# A nanobody against the strand face of a DUF4783 protein

The site on this DUF4783 domain-containing protein from Bacteroidota posed a mixed chemical problem. Its β-strands presented aliphatic and aromatic side chains beside acidic and basic ones, so a binder had to cover greasy surface without stranding the nearby charges. All structures and effects described here were predicted by computation and judged at the binding interface, not measured.

Target sequence, possibly one domain of the protein: MKTRLIISTIIISFSISLHAQDSDQVMSQIKAAIKSMNASALASHFSDRIDLETPGIDGSYSKNQAEVIINDFFKKEPLKSFTINHQGSSNDGSKYMIGTYINKSDKEYRVYILIKISGDNFKINQLQFEED

Starting nanobody (VHH), 117 residues: EVQLVESGGGLVQTGGSLRLSCTASGSILSFFFMGWYRQVPGTQYELVAGILSKGRTFYEDSVKGRFTISRDNAKNTLYLQMNSLKPEDTGMYYCAGLQRSSSGLSWGQGTQVTVSS

The two are predicted to dock like this:
């Protein structure tokens, strides 16, 4: 029956498109949150525990602790530009981004963002801002 | 321009071990990020293990506990110790890294790892 083939094709196409959109959308939202220095928006993507590094801080934190730390970083290091230098993935569905954060005083930070699958969602597992 | 040269690949039986080496032509301290990537023909390059300049590491779930990434800064060499190898670990392994002054990865030529049952 042509109807069964059409339904199967639609389901397959919809599933593939939905997964691609979710992954690309989450990555785009993370980039936008950093570009706008929006700690709350960025933290909405944090896993329950996140490995976080900012100047003078390096450890494992709860989502709420990490939000406070990132908000403080954005206040102390106001953004001039943020650029993604490289991004990729692992066979387990993890994704990562490596970027450059330049503050208004021209101080450069290398940024590493690790995103892992957690249930139905992509969550930030590691976030580092390393001084150059 | 820093060049990366891999070695240590080969044919090994299931359960065996290999140690991959990646020697840089300059200081590996110039890299913010270095990693080992795997490609099976017809697939994308996949990050297997990574190390940041301050030593924080990443491992893909299927190799965690079996593989160890490390570096010797004095020898400008990145390592991947691969233990308890399985046939699904088979592939071309590449060393790559992002220098602090660069906008893109530097890649080695690759070394073949083949794990037979």
């Amino acid at each position: 029956m042509k109807t069964r083939l059409i339904i199967s094709t639609i389901i397959i196409s919809f599933s593939i498109s939905l997964h691609a959109q979710d992954s690309d959308q989450v990555m785009s939202q993370i980039k936008a949150a950093i570009k706008s220095m929006n700690a709350s928006a960025l933290a909405s993507h944090f896993s329950d525990r996140i490995d976080l590094e900012t100047p003078g801080i390096d450890g494992s934190y709860s989502k709420n602790q990490a939000e406070v730390i990132i908000n403080d970083f954005f206040k102390k290091e106001p953004l001039k530009s943020f650029t993604i230098n490289h991004q990729g993935s692992s066979n387990d569905g993890s994704k990562y981004m490596i970027g450059t954060y330049i503050n208004k005083s021209d101080k450069e930070y290398r940024v590493y963002i690790l995103i892992k699958i957690s249930g139905d969602n992509f969550k930030i597992n590691q976030l580092q801002f390393e001084e150059d | 321009e820093v060049q990366l040269v891999e070695s240590g690949g080969g044919l090994v039986q299931t359960g065996g071990s290999l140690r991959l080496s990646c020697t840089a032509s300059g200081s590996i301290l110039s890299f913010f990020f270095m990693g080992w990537y795997r490609q099976v023909p017809g697939t994308q390059y996949e990050l297997v293990a990574g190390i940041l300049s301050k030593g924080r590491t990443f491992y893909e779930d299927s190799v965690k506990g079996r593989f160890t990434i490390s570096r010797d800064n004095a020898k400008n060499t990145l390592y991947l110790q691969m233990n308890s190898l399985k046939p699904e670990d088979t592939g071309m392994y590449y060393c790559a890294g992002l220098q602090r002054s660069s906008s893109g990865l530097s890649w080695g030529q690759g070394t073949q790892v083949t794990v037979s049952s």

Numbering runs sequentially along each chain rather than following an antibody scheme. Each mutant was made from, and compared with, the template, meaning the best design up to that point.

In the starting complex, the binder's CDR1 residues Phe32 and Phe33 lay against target Ile98 and Tyr112. CDR2 faced the target's acidic Asp51, Glu53, Asp58 and Glu130, while CDR3 ran past target Arg110 and His86. The framework also took part, with binder Leu47 hydrogen-bonding to target Ser89, backbone to backbone.

## The hydrophobic patch and its charged rim

The F32L and L98V mutant scored far below the starting design. Binder Phe32 had spanned target Ile98, Arg110, Val111, Tyr112 and Glu130, but leucine reached only Arg110. At binder position 98, valine gave up leucine's contacts with target Ile98 and Arg110 and met His86 instead. Shrinking both side chains probably left the patch poorly covered, though their separate effects were unknown.

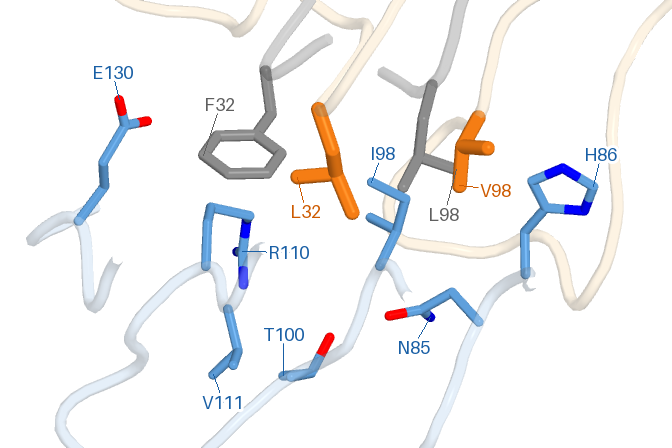
F32L and L98V near target His86, Ile98 and Arg110, with old side chains in gray, new ones in orange and target residues in blue. These views use one predicted model apiece and draw its polar contacts as dashes; the text follows the consensus of the predictions, so the two can differ.

With K54R and R100F, predicted affinity was higher. Binder Arg54 kept lysine's salt bridge to target Glu53 and added one to Glu130. Binder Phe100 gave up arginine's salt bridges to target Glu130 and Asp132, but packed against those residues and Arg110, keeping its backbone hydrogen bond to the latter. The pair may have worked by pairing Glu130 from CDR2 while removing a positive charge from beside Arg110. Both mutations entered the template.

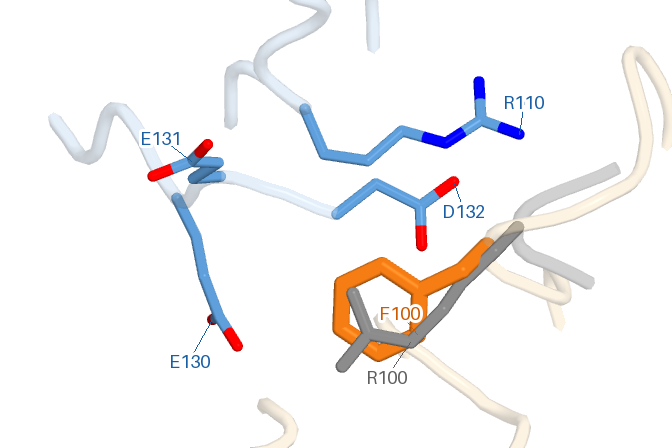
R100F beside target Arg110, Glu130 and Asp132.

R56Q with Y59Q was predicted to destabilize the complex. Binder Arg56 had formed salt bridges with target Asp51 and Asp58, whereas glutamine hydrogen-bonded to Gln126 and Gln128. Binder Tyr59 had only grazed target Asp92 and Lys116, and Gln59 made no lasting contact. The lost charge pairing seemed the likelier cause.

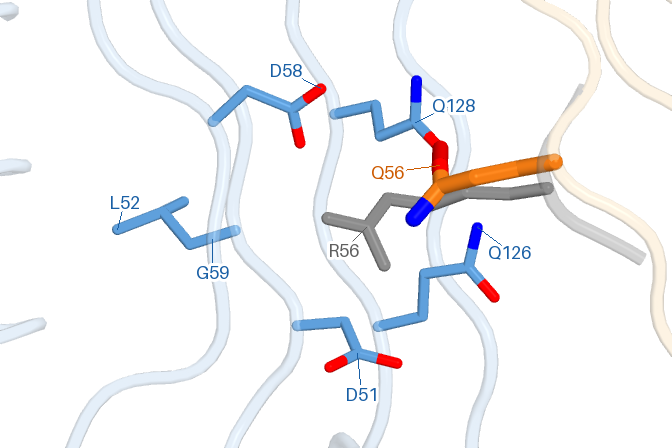
R56Q among target Asp51, Asp58, Gln126 and Gln128.

The F32Y and F33Y mutant scored well below the template. Binder Tyr32 retained only target Arg110 from phenylalanine's broad footprint, and Tyr33 held Ile98 but lost Tyr112. Binder Arg54 also lost its salt bridge to target Glu130. A hydroxyl needs both room and a polar partner, and this patch may have lacked them for one or both rings.

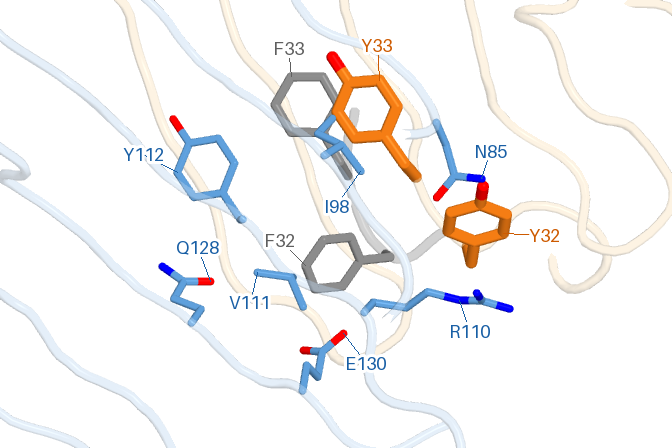
F32Y and F33Y near target Ile98, Arg110 and Tyr112.

## The loops around target Arg110 and Tyr112

Predicted affinity was much lower with S53Y and F100Y. The mutant could not be placed reliably on the target, so its contacts offered no explanation. In the template, the binder's small Ser53 had hydrogen-bonded to target Glu130, with binder Phe100 packed against the same residue. Enlarging both could have crowded that spot.

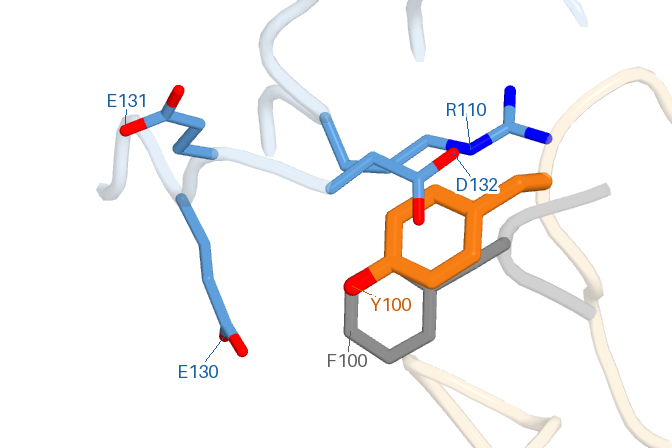
F100Y laid onto the template's pose, beside target Arg110, Glu130 and Asp132.

F100N with S103P was predicted to destabilize the complex strongly. Binder Asn100 only brushed target Arg110 and Asp132, without phenylalanine's packing or backbone hydrogen bond. Binder Ser103 had lightly touched target Asn85 and Arg110, and proline just reached Asn85. Asparagine was plausibly too short to replace the ring, and proline may also have constrained CDR3.

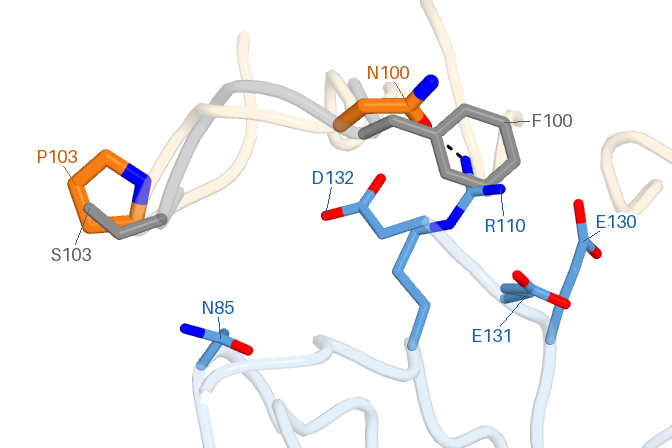
F100N and S103P near target Asn85, Arg110 and Asp132.

The T57S and S101P mutant scored far below the template. Binder Ser57 lost threonine's backbone hydrogen bond to target Gln126, and Pro101 lost serine's marginal contact with target Arg110. Binder Phe32, although unchanged, came away from target Ile98, Val111 and Tyr112. That distant loss suggested a shift of the loops or the whole binder.

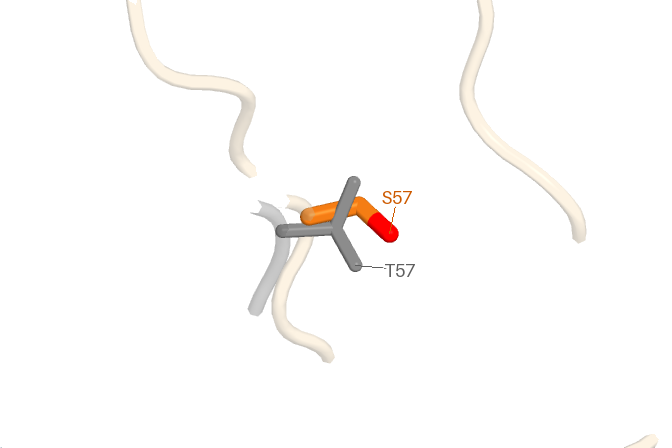
T57S with the template laid onto the mutant's pose, and no target residue near enough to draw.

For F32W with L98H, predicted affinity fell sharply. No dependable binding geometry emerged. Binder Phe32 and Leu98 had both rested on target Ile98 and Arg110, so a bulkier indole and a more polar imidazole may have been hard to accommodate together.

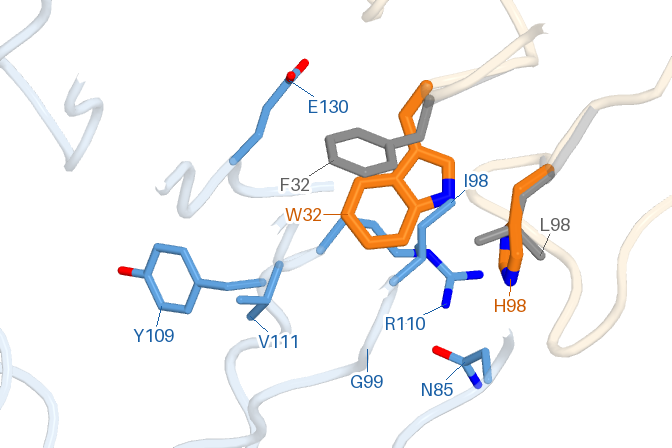
F32W and L98H laid onto the template's pose, near target Ile98, Arg110 and Val111.

F100Y with L105A also scored far below the template. Its placement was uncertain, though alanine would be expected to lose binder Leu105's packing on target His86. Tyrosine at binder position 100 had now fared badly with different partner mutations, which cast suspicion on the hydroxyl without isolating it.

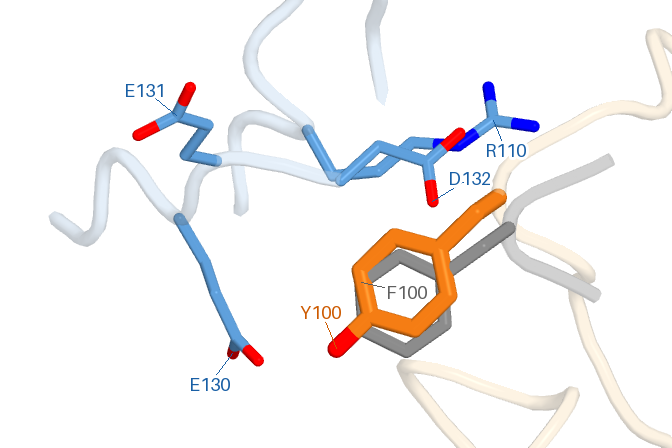
F100Y superposed on the template's pose, next to target Arg110, Glu130 and Asp132.

L52Y with S101A was predicted to be strongly destabilizing. Again the binding mode was unresolved. Binder Leu52 had packed against target Tyr112, while Ser101 had scarcely met target Arg110. A long, rigid tyrosine in the packed position was the more obvious suspect, but both mutants at position 101 had fared badly, so its serine might have mattered to the loop.

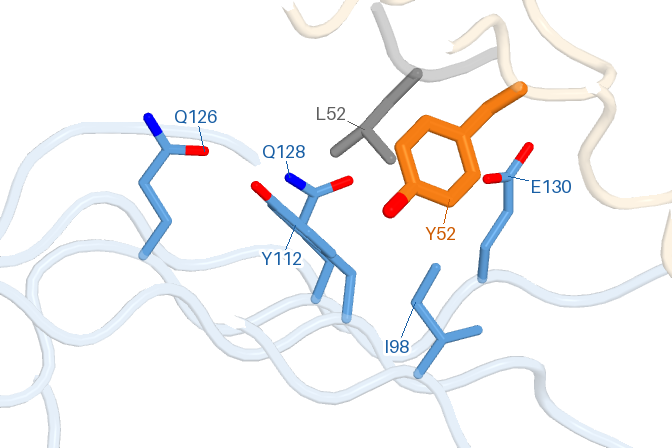
L52Y near target Tyr112, Gln128 and Glu130.

## CDR2 and the flanking loops

R56N alone gave much lower predicted affinity. Binder Asn56 lost arginine's salt bridges to target Asp51 and Asp58 and made only glancing contact with Glu53 and Gln128. Binder Phe33 also slipped off target Tyr112. Together with the glutamine mutant, this suggested that the acidic pair needed a long, positively charged partner that a neutral amide could not replace.

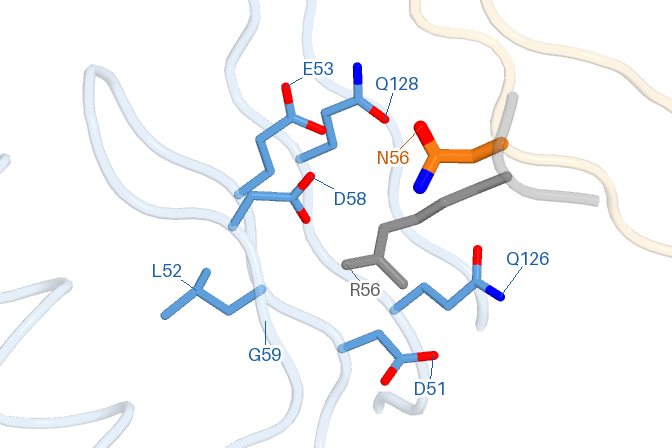
R56N near target Asp51, Glu53, Asp58 and Gln128.

The F32I and S103D mutant scored far below the template. It yielded no trustworthy pose to interpret. Branched isoleucine may have been a poor substitute for binder Phe32's flat ring on target Ile98 and Tyr112. The effect of a negative charge at binder position 103, previously at the fringe of the interface, could not be separated out.

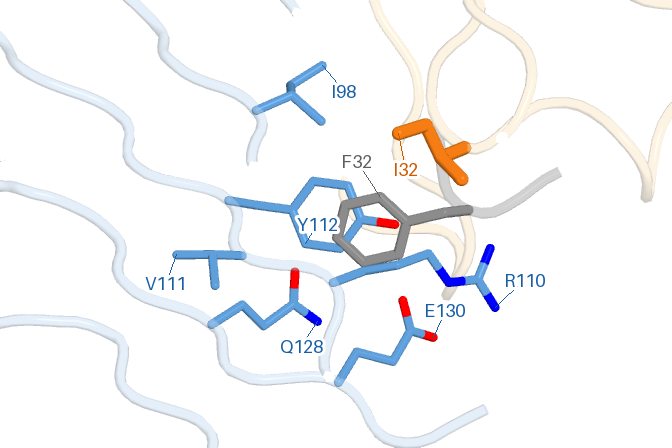
F32I beside target Ile98, Arg110 and Tyr112.

F58N alone was predicted to stabilize the complex. Binder Phe58 had packed on target Ser90, Ser94 and Leu114. Asparagine kept the Leu114 contact and added a hydrogen bond to target Gln126, while binder Glu60 regained a hydrogen bond to the backbone of target Asp92. This largely polar corner apparently suited a small amide better than a ring. Asn58 was carried forward.

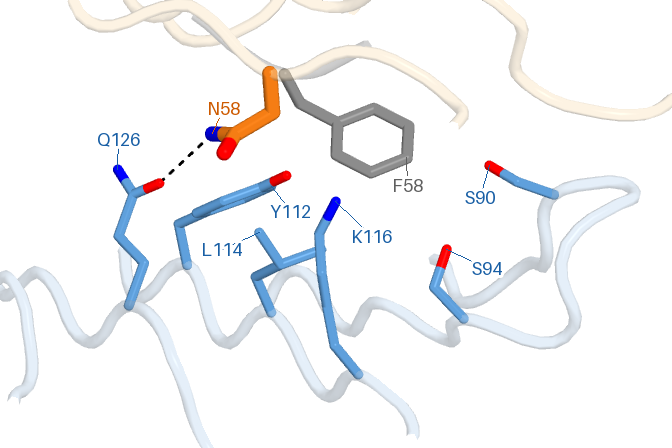
F58N among target Ser90, Ser94, Leu114 and Gln126.

## CDR3 and the wider interface

The L98F and S103N mutant scored above the template. Binder Phe98 kept leucine's contact with target Ile98 and exchanged Arg110 for Asn85 and His86, while binder Asn103 turned a faint contact with Asn85 into a hydrogen bond. Binder Phe33 gained packing on target Tyr96, although binder Gln99 and Phe100 lost their backbone hydrogen bonds to target Arg110. CDR3 seemed to have settled toward Asn85, a gain attributable only to the pair. Both mutations joined the template.

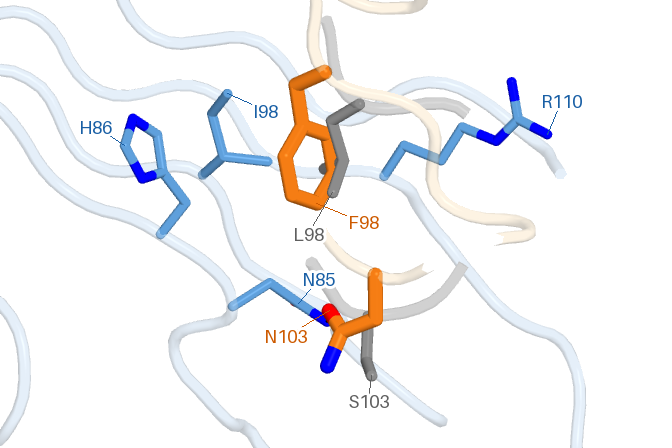
L98F and S103N beside target Asn85, His86 and Ile98.

T57N left predicted affinity essentially unchanged. Binder Asn57 made the same backbone hydrogen bond to target Gln126 as threonine, consistent with a contact that relied on main-chain position. The template kept Thr57.

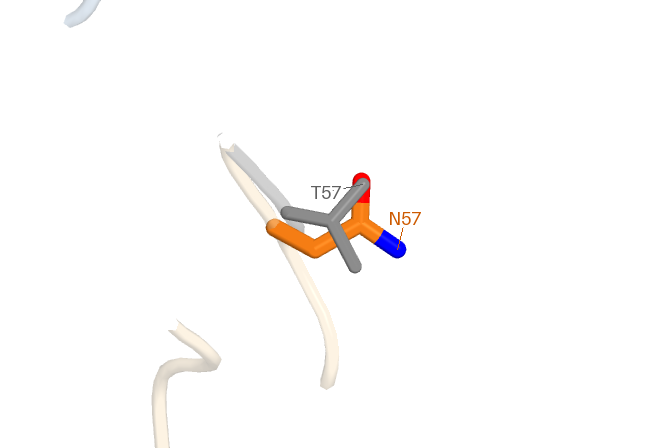
T57N, with no target residue close enough to be shown.

F32K with F100D was predicted to destabilize the complex severely. The mutant had no well-defined pose. Binder Phe32 and Phe100 had both packed on target Ile98 and Arg110, and replacing them with charges probably sacrificed that cover, with lysine potentially repelled by Arg110 as well.

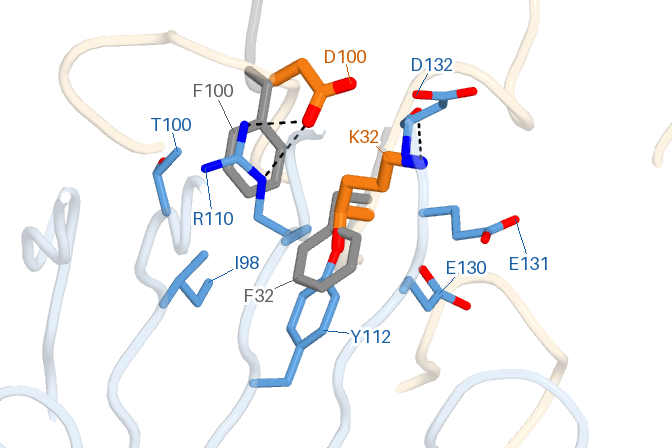
F32K and F100D near target Ile98, Arg110, Tyr112 and Glu130.

## What the target wanted from a binder

The best design combined K54R, F58N, L98F, R100F and S103N. It scored far above the start, and its interface was predicted with confidence.

Final sequence: EVQLVESGGGLVQTGGSLRLSCTASGSILSFFFMGWYRQVPGTQYELVAGILSRGRTNYEDSVKGRFTISRDNAKNTLYLQMNSLKPEDTGMYYCAGFQFSSNGLSWGQGTQVTVSS

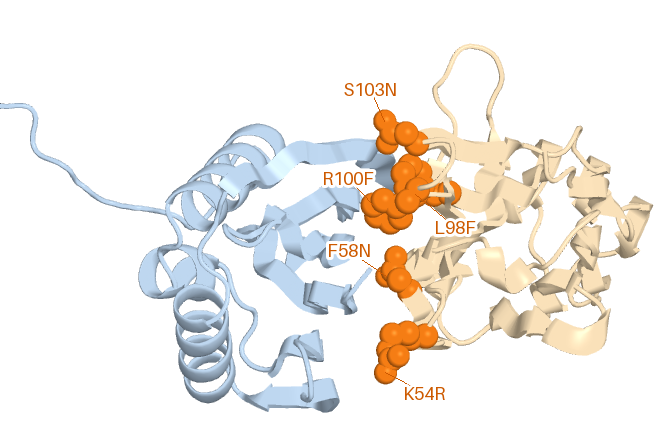
The whole final complex, with the target in pale blue, the binder in pale orange and side chains that differ from the start as orange spheres.

The predictions favored phenylalanines at binder positions 32, 33, 98 and 100, gathered around target Ile98, with Leu52 on target Tyr112 and Leu105 on target His86. Every mutant that replaced Phe32 scored far lower, whether with an aliphatic, a larger aromatic or a charged residue, although each carried a second mutation.

At the rim, they favored long cations facing the target's acids, most clearly binder Arg56 on Asp51 and Asp58, along with Arg54 on Glu53. Small polar residues suited the other edges: binder Ser53 at target Glu130, Asn103 at target Asn85, and Asn58 on target Leu114, where its hydrogen bond went to Lys116 in the final complex. Position 57 tolerated asparagine. The framework contacts, including binder Tyr37 with target Tyr96, Leu47 with Ser89 and Asp61 with Lys116, persisted but were never tested by mutation.

The clearest change to avoid was a neutral amide at binder position 56. Evidence from paired mutations also argued against hydroxyls or charges on the central phenylalanine positions, tyrosine at 52 or 53, alanine at 105, and proline in CDR3.